Nanobody variants against ureidoglycolate lyase

The target was ureidoglycolate lyase from Hyphomicrobiales: MSEITVSKLTRQAFADFGDVIETDGAENFEINNGSTVRYHDLAKVETLGENASTLINIFRGDQKVFPLEIDMMERHPFGSQAFIPLQGRPFLVVVSKDVDGVPGKPQAFLAAGNQGVNYSANTWHHPLLALEPDSDFVVVDRGGDGDNLEEYFFDKAFIIKSSFVNE

The starting nanobody, numbered sequentially along its chain, was: QLQLVETGGGLVKPGGSLRLSCVVSGFTVYFSAMAWVRQAPGKELEWVSDIFPFFEEIYYADSVKGRFTISTDNAKNTLYLQMSSLKPEDTAVYYCARINWLLPGSFDYWGQGTQVTVSS

Backbone model:
Amino acid sequence: MSEITVSKLTRQAFADFGDVIETDGAENFEINNGSTVRYHDLAKVETLGENASTLINIFRGDQKVFPLEIDMMERHPFGSQAFIPLQGRPFLVVVSKDVDGVPGKPQAFLAAGNQGVNYSANTWHHPLLALEPDSDFVVVDRGGDGDNLEEYFFDKAFIIKSSFVNE
Amino acid sequence: QLQLVETGGGLVKPGGSLRLSCVVSGFTVYFSAMAWVRQAPGKELEWVSDIFPFFEEIYYADSVKGRFTISTDNAKNTLYLQMSSLKPEDTAVYYCARINWLLPGSFDYWGQGTQVTVSS
Repeated sequence: MSEITVSKLTRQAFADFGDVIETDGAENFEINNGSTVRYHDLAKVETLGENASTLINIFRGDQKVFPLEIDMMERHPFGSQAFIPLQGRPFLVVVSKDVDGVPGKPQAFLAAGNQGVNYSANTWHHPLLALEPDSDFVVVDRGGDGDNLEEYFFDKAFIIKSSFVNE
Repeated sequence: QLQLVETGGGLVKPGGSLRLSCVVSGFTVYFSAMAWVRQAPGKELEWVSDIFPFFEEIYYADSVKGRFTISTDNAKNTLYLQMSSLKPEDTAVYYCARINWLLPGSFDYWGQGTQVTVSS
């Protein structure tokens, strides 16, 4: 059973999968006569296909138990999906590159509680992995016609450990 | 549900040592940003040290640098502060706290505190 290590979430490391929503390092400028700083262009929302609209949702995730088994990935062909934490709590983000229509070996990131993510349309990712009970997220995604969920189940699960002590 | 419980405080002579412990339940220390903060009698809160175990980042206030060591035992979900070369000005209630990522410079959970008294 293969072990996945968790890496720091950065825009550079996440670039093949989507956007990191955070103020650090973002283009920013003052508006409203200097009373507001706009952190500009943090994510590209994609809303594709017939009768499509952008939705704003709240997801309340339950705490995941370690060791965490990653046995599947999903993707949304017709839309991006953003997750913005509301409570300053870290969470895990698990993604993979596409290899001929199936997900490759997953990559795992720790999103700090001041970082959100936006998965680009059709990007392999694992469903929400909350690290604390009742973790709330603003979720911006797509509603509309078409089959917007594709799932893939690995023959053997991957494992994420809570301590990440490899020695 | 969420608890931070400090222990290890007490009375110690100048130049002495103490180790404070903070046992955490309800969240995982390894994935969190944790701090020690202290309040001397009649004084405002003073930040002492931060640790970000996953990021392997540790920071100290200038007043304690070289004398205090922050650490974690991630398997026991416990935060420590090893204090050495203690001075009377280190007398304070010491709190462990979790740093709020959304409000930099603030803390969203606190322990009850443990008293450290440094006197002759």

All structures and binding outcomes here were estimated by computation, and none was measured.

The first candidate carried F31M in the binder's CDR1, and the takeaway was that predicted binding deteriorated. F31 had rested against target F66, L110, L131 and S162, a largely hydrophobic patch. With methionine, the complex could not be modelled reliably, so a preference for a rigid ring was only an inference. The starting design remained the baseline.

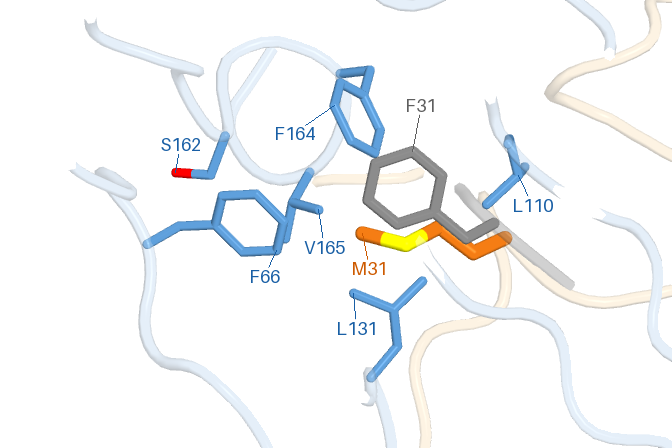
F31M near target F66, L110 and L131, with the old side chain gray, the new one orange and target residues blue. Here and below, any dashes link polar atoms that lie close in one sampled model; the description keeps to bonds found in a majority of the models.

For predicted binding to the target, F31E was very harmful. This candidate also lacked a dependable pose. Methionine had at least been nonpolar, whereas glutamate would have to shed water to sit among target F66, L110 and L131, a likely reason for the larger loss.

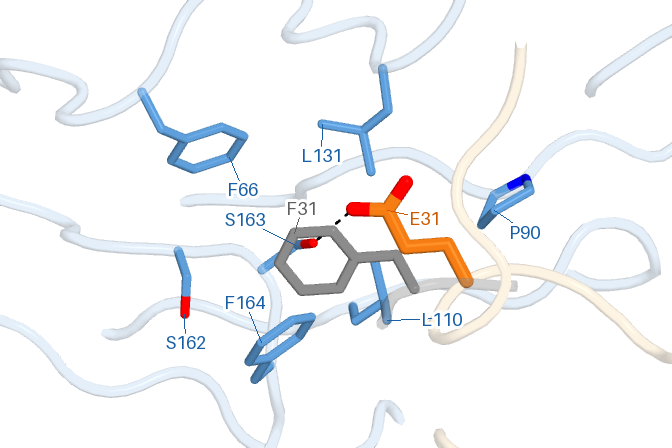
F31E beside target F66, P90, L110 and L131.

The verdict on E57I, in CDR2, was that it destabilized modelled binding. Binder E57 had only grazed target K8, and the variant could not be placed with confidence. Such a marginal contact did not explain the loss.

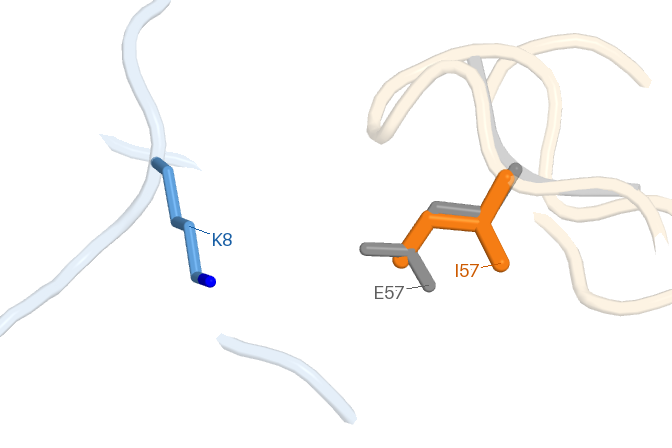
E57I beside target K8.

With F55I, also in CDR2, predicted affinity worsened. The binder's ring had lain against target K8 and L110. No trustworthy pose emerged for isoleucine, but its shorter, branched side chain may have covered that surface less well.

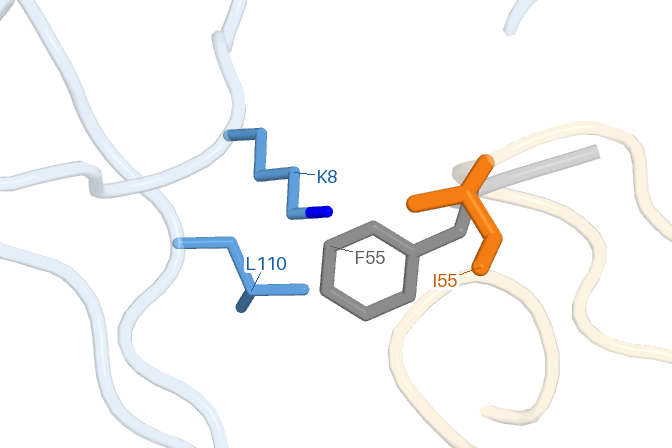
F55I with target K8 and L110.

Computed binding after Y30I in CDR1 remained comparable. Tyrosine had leaned on target S163; in a shifted pose, isoleucine just brushed target S162 and F164. The ring appeared dispensable, but the mutation offered no gain and was not kept.

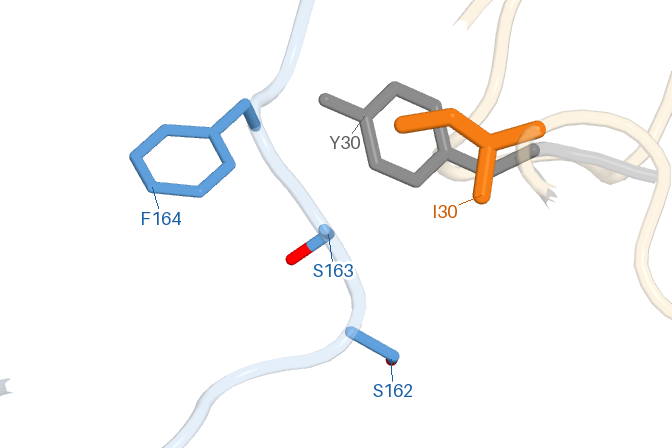
Y30I near target S162, S163 and F164.

For N100H in CDR3, the prediction was that binding deteriorated. Asparagine had made only glancing contact with target G88, and the variant's placement was uncertain. Histidine might have crowded the loop, though the contacts gave no clear cause.

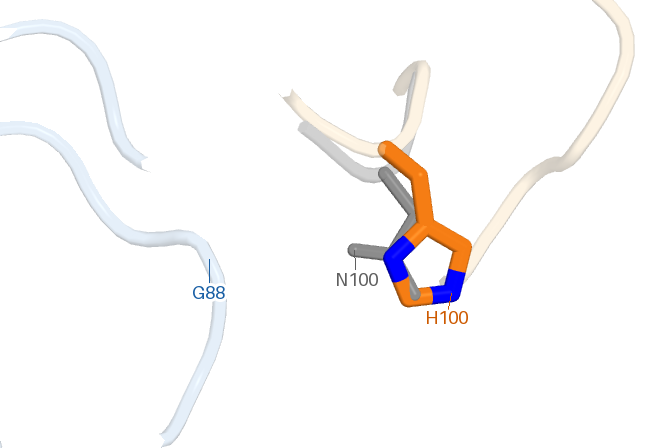
N100H near target G88, with the variant laid onto the earlier design's pose.

For modelled binding, E57Q was inconsequential, and the baseline stayed as it was. The faint contact with target K8 disappeared, so the binder's negative charge seemed unnecessary here. The earlier loss with isoleucine therefore more plausibly reflected its branching or hydrophobicity.

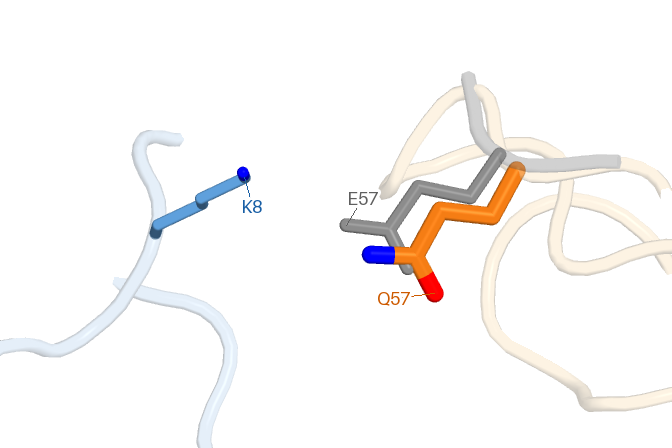
E57Q beside target K8.

The mutation F54H in CDR2 was judged destabilizing for predicted binding. Phenylalanine had nestled against target V6, S7, K8 and L110, while the histidine variant had no convincing pose. A smaller, more polar ring probably suited this partly hydrophobic site poorly.

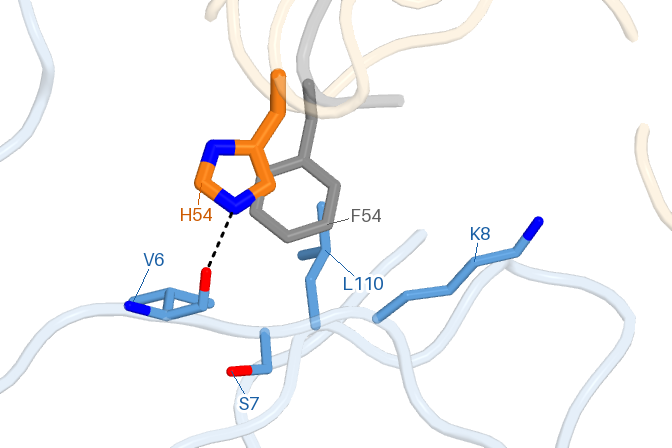
F54H among target V6, S7, K8 and L110.

With W101M in CDR3, predicted affinity improved greatly. Tryptophan had contacted target G88, A112, G113 and N114, and methionine kept all but G88. The pose shifted, and binder Y109 gained hydrogen bonds to target R89 and E132, while binder F31 left target L131 and binder F55 left target L110. A slimmer, flexible side chain may have let the binder settle better against these loops. This candidate became the baseline.

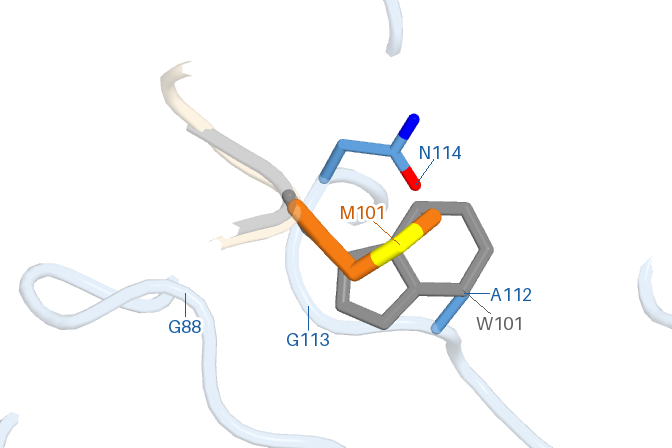
W101M with target G88, A112, G113 and N114.

Computed binding after R98T in CDR3 deteriorated relative to the new baseline. Arginine had formed a salt bridge with target E132 despite lying near the positive target R89, whereas threonine made no lasting contact. The binder moved, and its T28 formed hydrogen bonds to target E132 as its F27 lost contact there. The salt bridge was apparently worth the nearby repulsion.

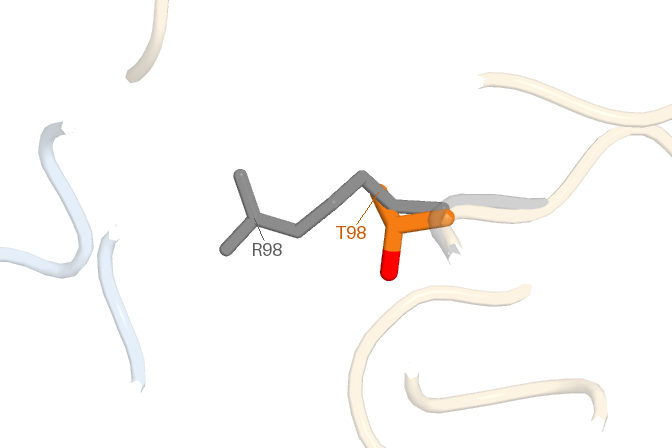
R98T, with the old binder laid onto the new pose and no target residue close enough to draw.

The takeaway for D108G in CDR3 was a sharp fall in predicted binding. Aspartate had scarcely reached target Q87, and glycine had no stable contact. Binder Y109 lost its hydrogen bond to target E132, though some packing returned elsewhere. These small changes hardly accounted for the fall; glycine may have loosened the loop.

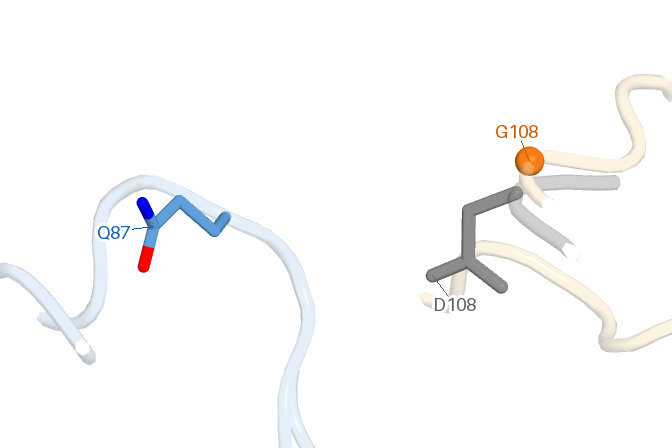
D108G near target Q87.

For expected binding, L102T in CDR3 was very harmful. Leucine had fitted against target Q87, G88 and N114. In an altered pose, threonine hydrogen-bonded to target N114 and touched target Q115, and the CDR1 contacts rearranged. The new polar bond seemed a poor substitute for leucine's nonpolar bulk.

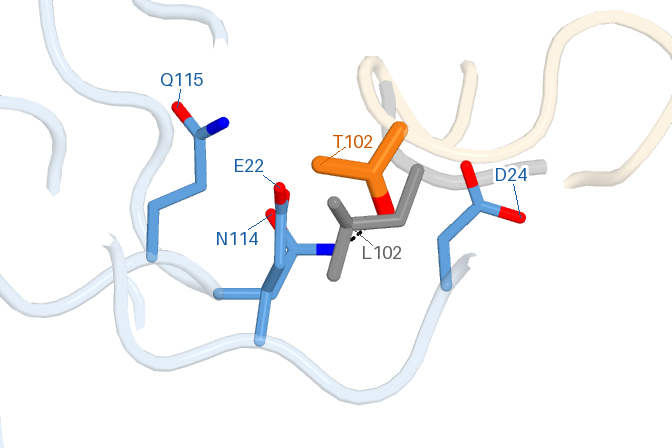
L102T near target N114 and Q115, with the old binder laid onto the new pose.

F31M was then tried on the baseline containing M101, and the computed verdict was weaker binding. Methionine retained target F66 and L110 but lost target V6, and binder F52 came away from target L110. Losses in both backgrounds suggested that hydrophobicity alone could not replace the ring's broad surface.

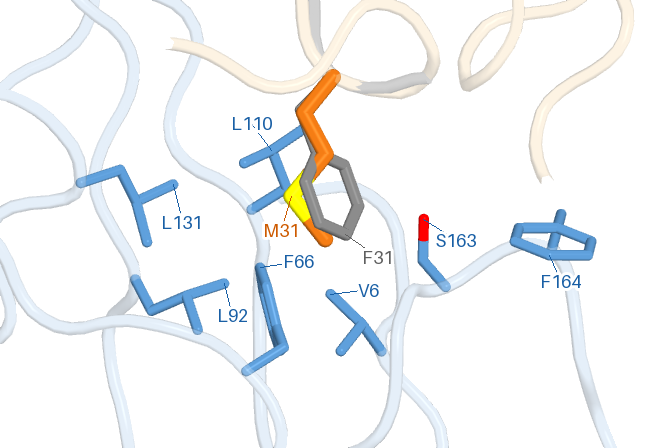
F31M among target V6, F66, L110 and L131.

With F52L in CDR2, modelled affinity worsened. Phenylalanine had reached target L110, whereas leucine held no consistent contact, presumably because it was too short. Binder F55 picked up target L110, but that did not appear to compensate.

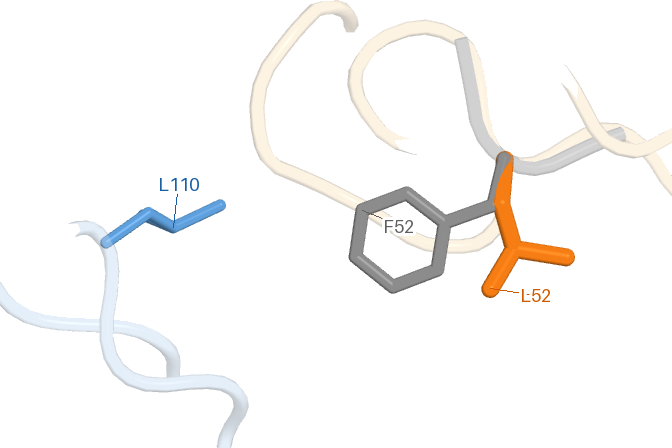
F52L beside target L110.

Predicted binding after F54Y deteriorated severely. Tyrosine hydrogen-bonded to the backbone of target V6 and S7 and still lay against target V6 and L110, but no longer packed against S7 or K8. Binder E57 gained a salt bridge to target K8, while binder G26, F31 and L102 lost contacts. Accommodating the hydroxyl may have disturbed the wider fit. As with histidine, a more polar ring fared worse.

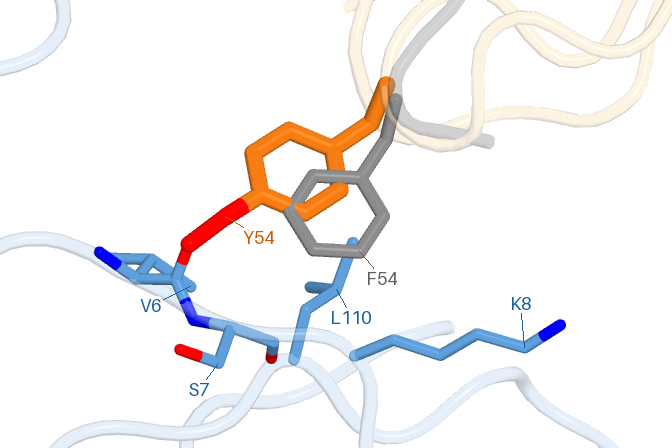
F54Y among target V6, S7, K8 and L110.

For F55V, the upshot was poorer computed binding. Valine kept target K8 but lost target A112, and hydrogen bonds from binder G26 to target Q63 and binder Y109 to target E132 disappeared. Together with F55I, this suggested that short, branched side chains lacked the reach needed here.

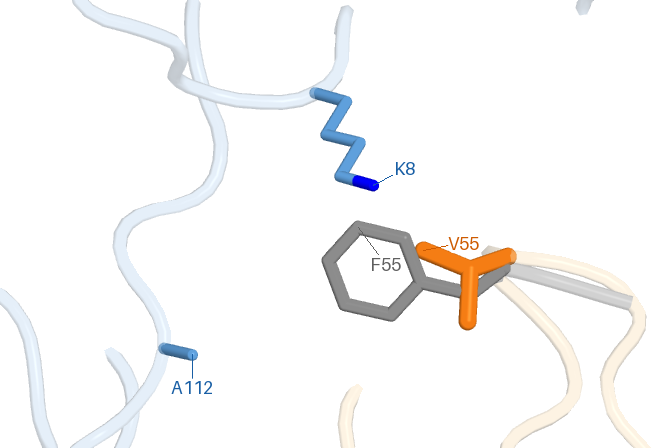
F55V with target K8 and A112.

For predicted binding, T28I in CDR1 was beneficial. Threonine had only skimmed target F66, whereas isoleucine packed against target F66 and F164, and binder F31 gained target P90 and L131. Replacing a hydroxyl with hydrocarbon probably extended the hydrophobic cluster enough to outweigh the lost hydrogen bonds from binder G26 to target Q63 and binder Y109 to target E132. The mutation was carried forward.

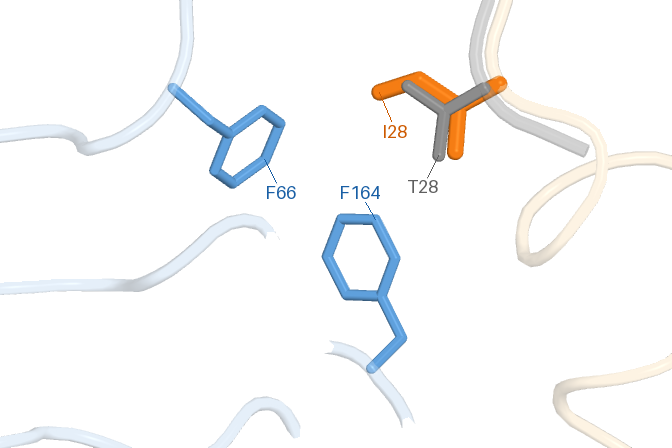
T28I beside target F66 and F164.

The best design overall combined T28I and W101M. It had a confidently modelled interface and was predicted to bind far better than the start.

Its sequence was: QLQLVETGGGLVKPGGSLRLSCVVSGFIVYFSAMAWVRQAPGKELEWVSDIFPFFEEIYYADSVKGRFTISTDNAKNTLYLQMSSLKPEDTAVYYCARINMLLPGSFDYWGQGTQVTVSS

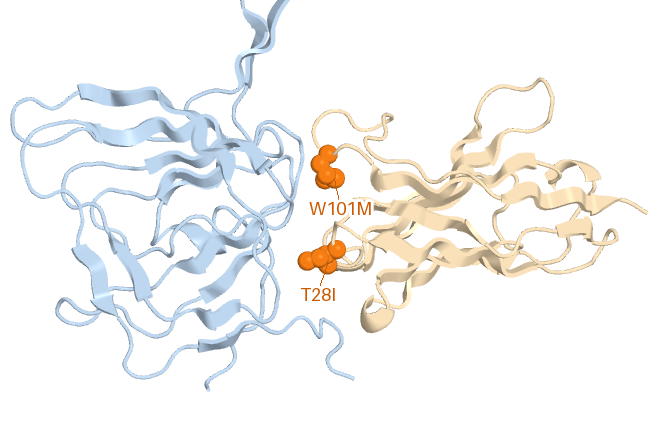
The whole final complex, with the target pale blue, the binder pale orange and the side chains changed by T28I and W101M as orange spheres.

The predictions favored a binder that covered the target's hydrophobic surface around F66, L110, L131 and F164, using isoleucine at binder position 28 and phenylalanine at 31. They also preferred phenylalanine at binder positions 52, 54 and 55, around target L110 and the loop from V6 to K8. In CDR3, they favored flexible methionine over tryptophan at 101, leucine at 102 against the target's loops, and arginine at 98 to pair with target E132. Binder Y109 added a hydrogen bond to target R89, although that position was never varied.

The predictions argued against a negative charge at binder position 31, polar rings at 54, and smaller side chains at 52, 55 or 102. Binder position 30 tolerated isoleucine and 57 tolerated glutamine, but sparse contact did not make a position free to change, as E57I, N100H and D108G showed. Across these candidates, well-fitted nonpolar packing was a better guide to predicted binding than added hydrogen bonds.